A binder for this site on the self-protective colicin-like immunity protein from Bacteroidota faces a mixed chemical problem. Helices present leucines and aromatic rings among charged side chains, and a neighbouring loop offers a lysine and exposed backbone. The binder has to cover the oily surface while giving any polar group it buries a substitute for the water it displaces.

The target sequence is: MNKTIEQLKGLLAEFFKYYKYKDAVNKIKDLKTSGKLSDEVWDKIKNLINDRDLPKGQALNLVAFDANLPLDEDTEDEAYKWLDLFISNIESNEIIEY

The starting binder, an antibody Fv, is: VH: QVQLQESGPGLVKPSQTLSLSCTVSGGPFNSNDILWSWIRQYPGKGLEWIGYIDADGSTEYNPSLKSRITISQHTSENQFSLKLNSVTVADTAVYYCARQHSLLNIPDAFHIWGQGTMVTVSS VL: QSVLTQPPSASGSPGQSVTISCTGTSSNVGLFNFVSWYQHHPGKAPKLIISEVSIRPSGVPDRFSGSKSGNTASLTVSGLQAEDEAEYYCSSFATISNMVFGGGTKLTVL

The two are predicted to dock like this:
Amino acid sequence: MNKTIEQLKGLLAEFFKYYKYKDAVNKIKDLKTSGKLSDEVWDKIKNLINDRDLPKGQALNLVAFDANLPLDEDTEDEAYKWLDLFISNIESNEIIEY
Amino acid sequence: QVQLQESGPGLVKPSQTLSLSCTVSGGPFNSNDILWSWIRQYPGKGLEWIGYIDADGSTEYNPSLKSRITISQHTSENQFSLKLNSVTVADTAVYYCARQHSLLNIPDAFHIWGQGTMVTVSS
Amino acid sequence: QSVLTQPPSASGSPGQSVTISCTGTSSNVGLFNFVSWYQHHPGKAPKLIISEVSIRPSGVPDRFSGSKSGNTASLTVSGLQAEDEAEYYCSSFATISNMVFGGGTKLTVL
């Protein structure tokens, strides 16, 4: 659990520090497709988000600080919506811009 | 088949600039999936990454050395170079050049290495 | 800080298997499949033996294999031979743009 949270935090901070949303998502998609992103870890990240298993307040922290992106409202629900969309965009065959 | 060969002086005085070249033969010099890299090994110690230059001329440097490093490419001569300013005895090492692969601008493995050149910084 | 830890030495007798570890963090070795392994005989160029955790380049004997569990990558040398006596280094990125090497493992063939 804590290891998976650290991995999600690192993934967001590493890419969203350097790239805008579209470019960050595309690079992560390419890493996943090329096998350079661990499938085991990615599945754990997806389950963590899908099951809403983040500690209280952690979803908001991940999006607001590690992804460094503004939300329409600073709530856990909005943060999880962002994370859901992030997962969906990485899993899709096309890029969805804001 | 691609080969890399380091060249430059084996002895440099403290406070001077260490200048090395790497000549690439037997294959294409520029490709979007290639980084040209420098690595060094201290006597009796492990490897330290110095930096790389990509086909567009963009560089990345080891943060501990960044203020002293310049890596340049000389595409018409199939060469890339390392300059390390203000050397001290601590910069005494074997210096390797290497062809490093990249994927989507993410650095990957060092696939082809030069034989290395010993550089001694004498006090 | 250095993020890749290797044992300083390892040993085995001819014909045995030896495993060399490379421990990083959850954010590099754990998250990404970028670990590579290099064999270095003193006085020669380092040689890439494993890339992307487990991929052997052409010409590398199949007795070299790589794997990863959690934050630890492993190089296994089976059927040890005298020429396997060398220094072995793992590498990954420290951040997405910066490379780092492990401290190296001196493999002795007894």

All structures and binding outcomes here are computational predictions, and none comes from an experiment. Binder residues are marked VH or VL, and numbering runs sequentially along each chain rather than by an antibody scheme. Each mutant is made from the parent sequence, meaning the best design so far, and compared with it.

## Mutant 1: VL G30→M

With VL G30→M in CDR-L1, predicted affinity falls. The glycine only grazes target Q7, S38 and V41, and the mutant cannot be placed reliably on the target, so its contacts are unknown. Glycine needs little room and allows unusual backbone angles, and either property may matter here.

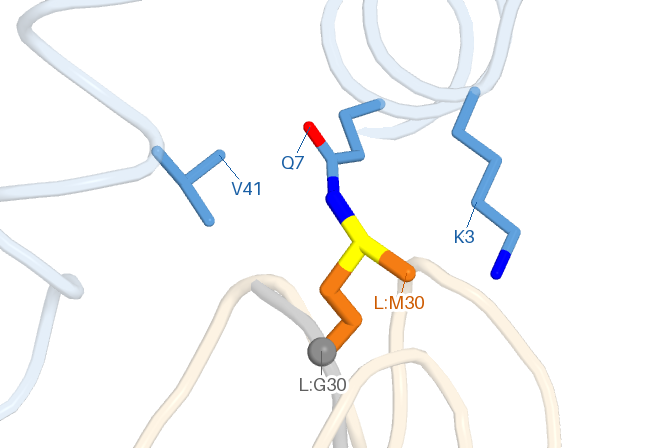
VL G30→M near target K3, Q7 and V41, with the old side chain in gray, the new one in orange and target residues in blue. Throughout, dashed lines are the polar contacts of just the one model drawn; the text goes by what most predictions agree on, which may be fewer bonds.

## Mutant 2: VL L31→W

VL L31→W, next along CDR-L1, comes out behind in the prediction. The leucine rests against target L11 and L37, while its backbone hydrogen-bonds to that of target S38. The mutant has no dependable bound structure. Tryptophan is also hydrophobic, but its broad rings may not fit without displacing that backbone.

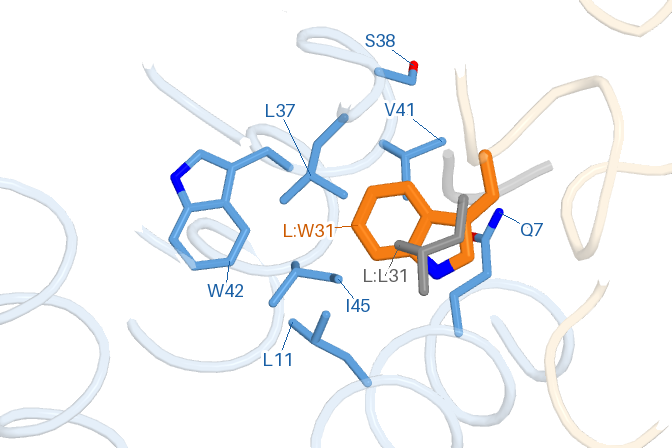
VL L31→W among target residues including L11, L37, S38 and V41.

## Mutant 3: VL S26→L/N33→L

The CDR-L1 pair VL S26→L/N33→L is predicted to be damaging. VL S26 touches target Q7 and makes a backbone hydrogen bond with it. VL N33 hydrogen-bonds to the backbone of target G35, lies against target K36 and pairs with it backbone to backbone. The mutant's placement is uncertain. Leucine side chains cannot form hydrogen bonds, but this pair does not reveal which substitution is costly.

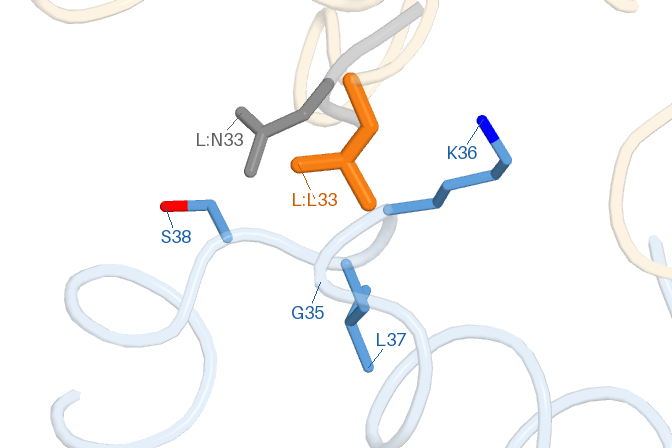
VL N33→L, overlaid on the parent's pose, beside target G35, K36, L37 and S38.

## Mutant 4: VL F32→I

Predicted affinity decreases with VL F32→I in CDR-L1. The phenylalanine contacts target F15 and L31, whereas the mutant settles into no clear binding mode. A shorter, branched side chain probably cannot span this hydrophobic patch as a flat ring does.

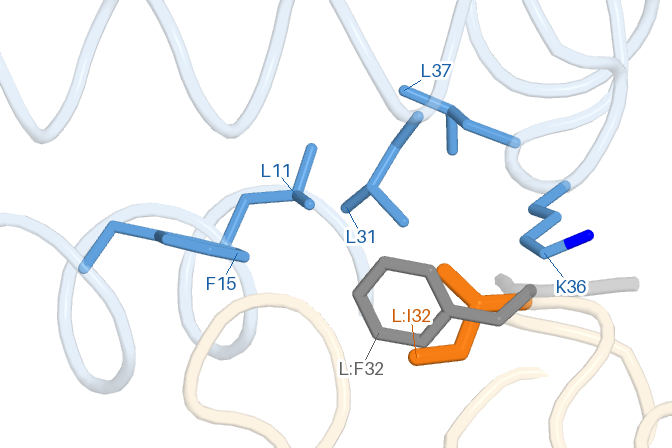
VL F32→I facing target L11, F15, L31, K36 and L37.

## Mutant 5: VL F34→Q

VL F34→Q, also in CDR-L1, lowers predicted affinity. The ring lies against target L31 and K36, and no contacts can be trusted for the glutamine. Lysine has a hydrocarbon stem beneath its charge, so both target residues offer nonpolar surface that an amide likely covers less well.

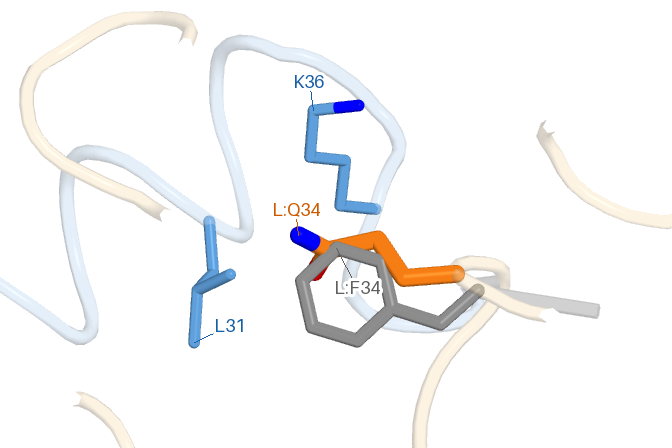
VL F34→Q beside target L31 and K36.

## Mutant 6: VL N33→L

Taken alone, VL N33→L comes out behind in the prediction. The bound arrangement is unresolved, but leucine cannot reproduce the asparagine's side-chain hydrogen bond to the backbone of target G35, which is a plausible cause. This mutation could account for the decline in mutant 3, leaving the effect of VL S26→L unknown.

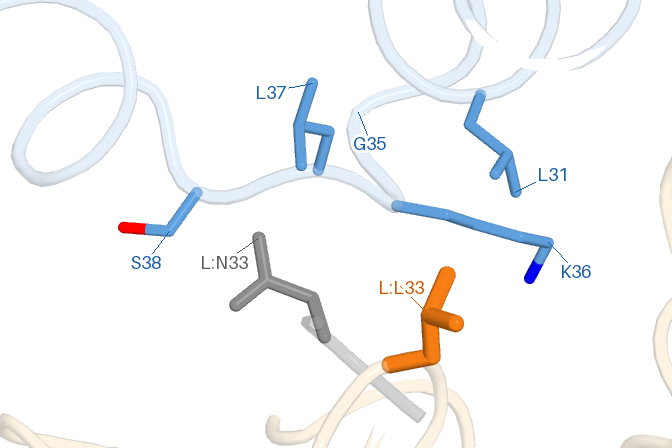
VL N33→L, overlaid on the parent's pose, with target L31 and G35 through S38.

## Mutant 7: VH D108→N

Predicted affinity falls with VH D108→N in CDR-H3. The aspartate forms a salt bridge with target K36, as does VL E52 from CDR-L2. The mutant yields no reliable complex. Because asparagine keeps roughly the same shape without the charge, the result suggests that negative charge near this lysine helps.

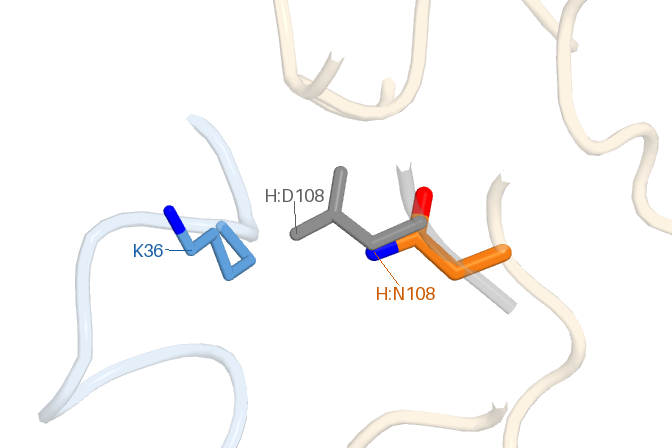
VH D108→N next to target K36.

## Mutant 8: VH L103→F

With VH L103→F in CDR-H3, predicted affinity rises. Leucine contacts only target K36, while phenylalanine also reaches target D30, L31 and S34. The salt bridge from VH D108 to target K36 disappears, so the wider coverage of the helix end seems to outweigh that loss. VH F103 enters the parent sequence.

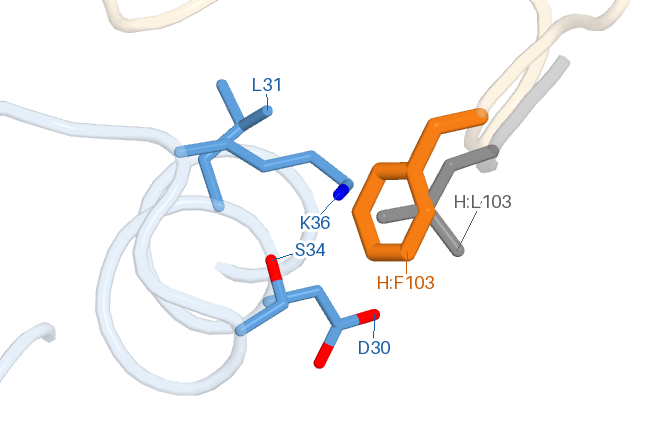
VH L103→F with target D30, L31, S34 and K36.

## Mutant 9: VH D33→F/F103→L

VH D33→F/F103→L comes out far behind in the prediction. VH D33, in CDR-H1, has no persistent target contact, while the reversion removes the ring that covers target D30, L31, S34 and K36. The mutant's position is uncertain. Mutant 8 suggests that the reversion contributes, but the share due to VH D33→F is not isolated.

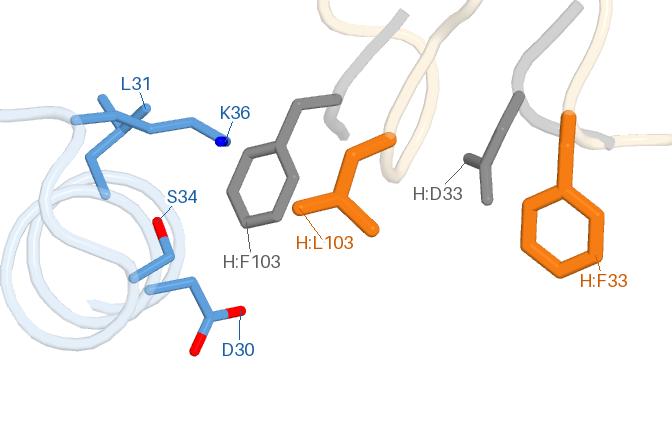
VH D33→F/F103→L, overlaid on the parent's pose, with target D30, L31, S34 and K36.

## Mutant 10: VL L31→F/T95→Y

Predicted affinity falls sharply with VL L31→F/T95→Y. In the parent sequence, VL L31 nestles against target L11, L37 and V41, while VL T95 in CDR-L3 only brushes target E14 and Y18. Neither new ring can be located with confidence. Crowding at VL position 31 would agree with the tryptophan result, although either mutation could be responsible.

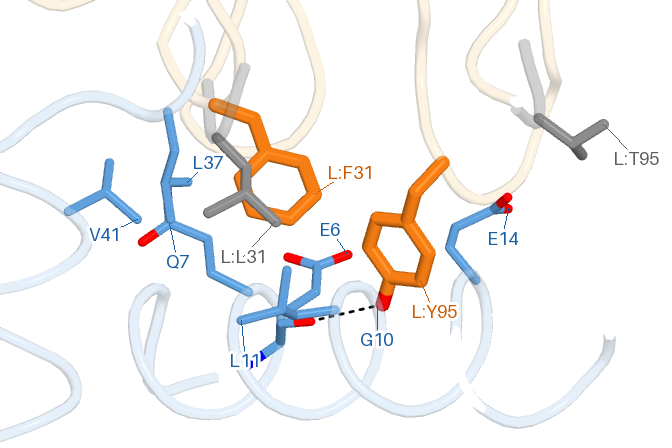
VL L31→F/T95→Y near target residues including L11, E14, L37 and V41.

## Mutant 11: VL L31→I

VL L31→I is predicted to be severely damaging. Leucine's contacts with target L11, L37 and V41 and its backbone bond to target S38 give way to an ill-defined complex. Isoleucine has the same volume but branches closer to the backbone, so this position appears to depend on shape as well as size and hydrophobicity.

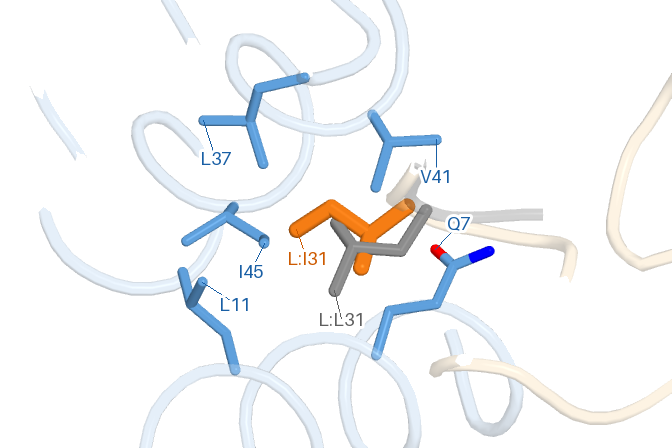
VL L31→I among target Q7, L11, L37, V41 and I45.

## Mutant 12: VL F32→E

With VL F32→E, predicted affinity decreases steeply. The ring at this stage meets target L11, F15, L31 and L37, and the mutant has no trustworthy placement. Glutamate would have to shed water to sit among side chains that cannot compensate its charge, a likely source of the penalty.

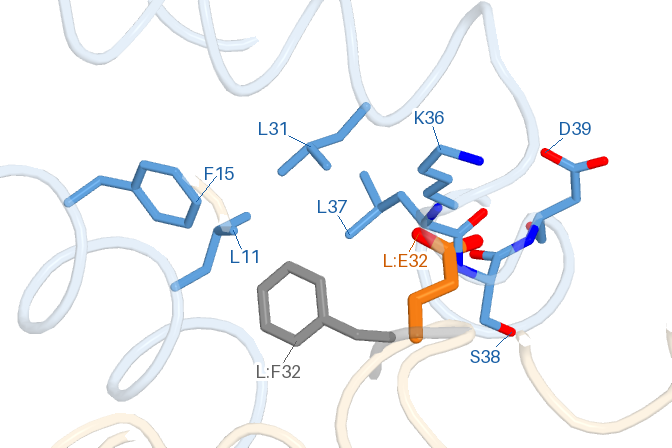
VL F32→E, overlaid on the parent's pose, near target residues including L11, F15, L31 and L37.

## Mutant 13: VL F93→L

VL F93→L in CDR-L3 comes out ahead in the prediction. Neither side chain touches the target consistently. Elsewhere, VL L31 loses contact with target V41, and VL F32 with target L11 and L31. The contacts do not explain the gain, though an effect on the antibody's own loop packing is possible. VL L93 joins VH F103 in the parent sequence.

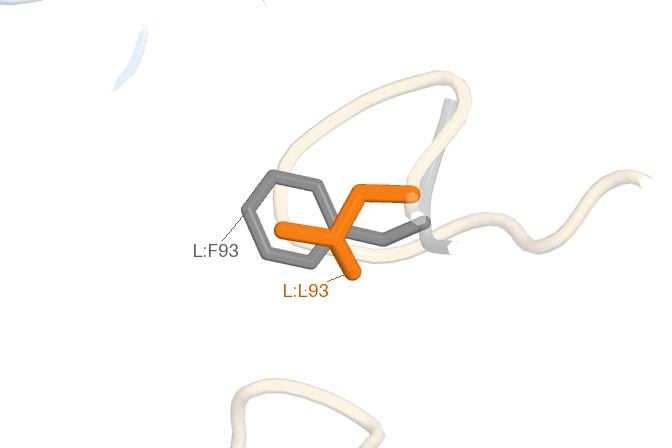
VL F93→L, with no target residue near enough to be drawn.

## Mutant 14: VL N33→K/I96→S

VL N33→K/I96→S brings a large fall in predicted affinity. VL N33 bonds to the target backbone at G35 and K36. VL I96, in CDR-L3, lies against target E14, F15 and Y18 and makes a backbone hydrogen bond to that glutamate. The new contacts are undetermined. Lysine might be repelled by target K36, and serine offers less nonpolar surface, but the two effects cannot be separated.

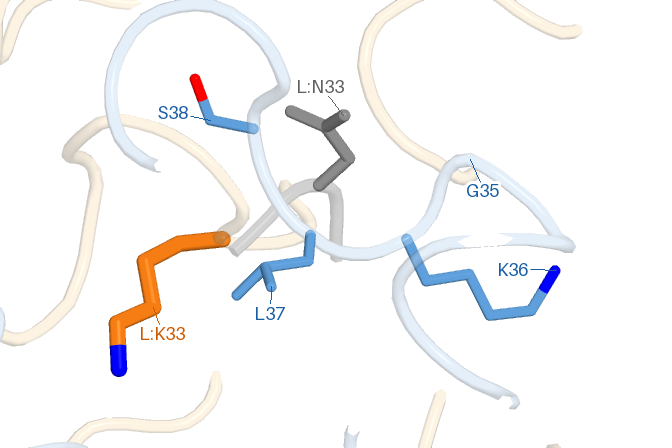
VL N33→K, overlaid on the parent's pose, beside target G35, K36, L37 and S38.

## Mutant 15: VL F32→W

VL F32→W is predicted to be tolerated, with no clear gain. Phenylalanine now contacts target F15 and L37; tryptophan adds target L11 and L31, and VL S26 picks up target K3. Set beside the isoleucine and glutamate results, this suggests that an aromatic ring matters more than extra bulk. The parent sequence keeps VL F32.

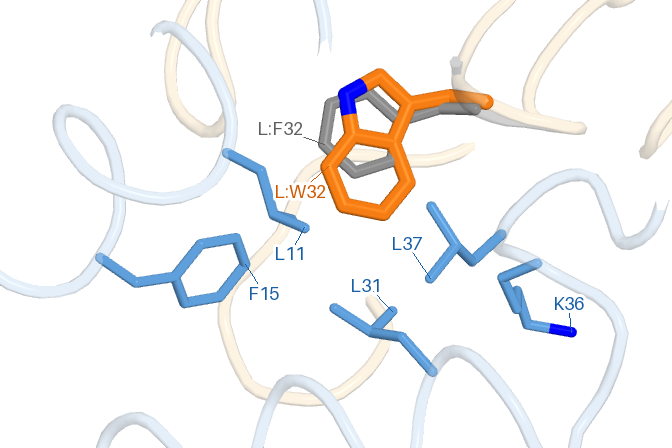
VL F32→W facing target L11, F15, L31, K36 and L37.

## Mutant 16: VH L104→S/VL S97→I

Predicted affinity increases with VH L104→S/VL S97→I. In CDR-H3, serine keeps the backbone hydrogen bond to target K27 and replaces leucine's packing against target D30 with a hydrogen bond. In CDR-L3, isoleucine rests against target Y18, which the old serine only skims. VL S26 also gains contact with target K3, and VL F32 regains target L11 and L31.

A hydroxyl suits a carboxylate and a hydrocarbon suits an aromatic ring, so either mutation may help, but neither is tested alone. Both pass into the parent sequence.

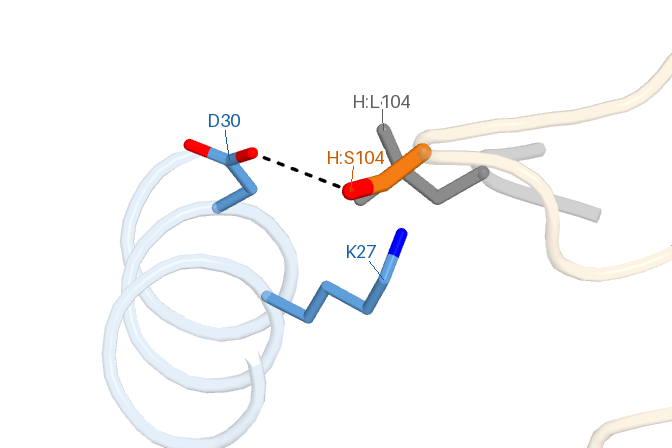
VH L104→S beside target K27 and D30.

## Mutant 17: VL I97→V

VL I97→V leaves predicted affinity about level. Valine maintains the contact with target Y18, implying that isoleucine's extra carbon adds little. The parent sequence retains VL I97.

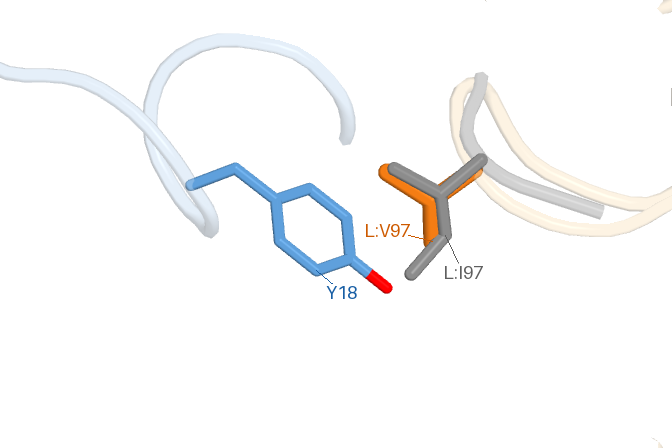
VL I97→V next to target Y18.

## Mutant 18: VH S58→N/N105→G

VH S58→N/N105→G comes out roughly even in the prediction. VH position 58, in CDR-H2, makes no lasting target contact with either residue, and VH position 105, in CDR-H3, stays at the fringe of target Y19 and K27. VH S104 gains packing against target D30 and the salt bridge from VH D108 to target K36 returns, without evident net benefit. Neither mutation is kept.

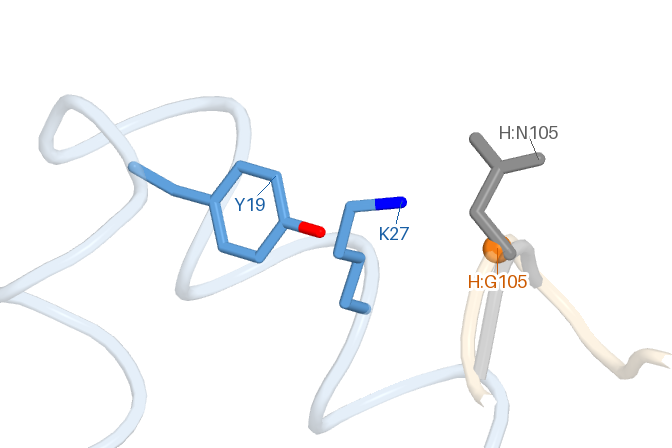
VH N105→G near target Y19 and K27.

## The final design and what the target favors

The best design is mutant 16, which carries VH L103→F/L104→S and VL F93→L/S97→I. Its predicted affinity is far above that of the starting design, and its interface is modelled with confidence.

Its sequence is: VH: QVQLQESGPGLVKPSQTLSLSCTVSGGPFNSNDILWSWIRQYPGKGLEWIGYIDADGSTEYNPSLKSRITISQHTSENQFSLKLNSVTVADTAVYYCARQHSFSNIPDAFHIWGQGTMVTVSS VL: QSVLTQPPSASGSPGQSVTISCTGTSSNVGLFNFVSWYQHHPGKAPKLIISEVSIRPSGVPDRFSGSKSGNTASLTVSGLQAEDEAEYYCSSLATIINMVFGGGTKLTVL

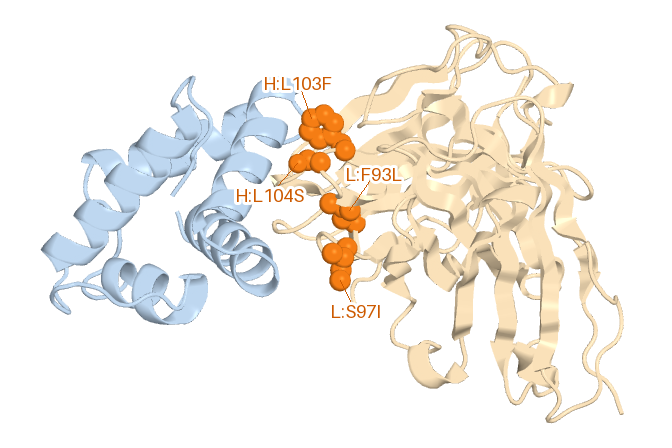
The whole final complex, with the target in pale blue, the binder in pale orange and side chains that differ from the start as orange spheres.

The predictions favor a closely fitted CDR-L1. They prefer glycine at VL 30, leucine at VL 31 against target L11 and L37, and phenylalanine or tryptophan at VL 32 over the patch around target F15. VL N33 supplies hydrogen bonds to the target loop's backbone, VL F34 covers target L31 and K36, and VL E52, never varied, pairs with that lysine's charge.

Around this core, they favor phenylalanine at VH 103 across the helix end, with VH I106 and VL I96 providing nonpolar contact near target F15. They also favor the combination of a small hydrogen-bonding residue at VH 104, facing target D30, and isoleucine or valine at VL 97, facing target Y18. Leucine is preferred to phenylalanine at VL 93 despite making no steady contact.

For predicted affinity, the changes to avoid are added bulk at VL 30, a larger or differently branched side chain at VL 31, loss of the rings at VL 32 and VL 34, loss of the amide at VL 33, and neutralizing VH D108, although that last change is tested only in the starting design.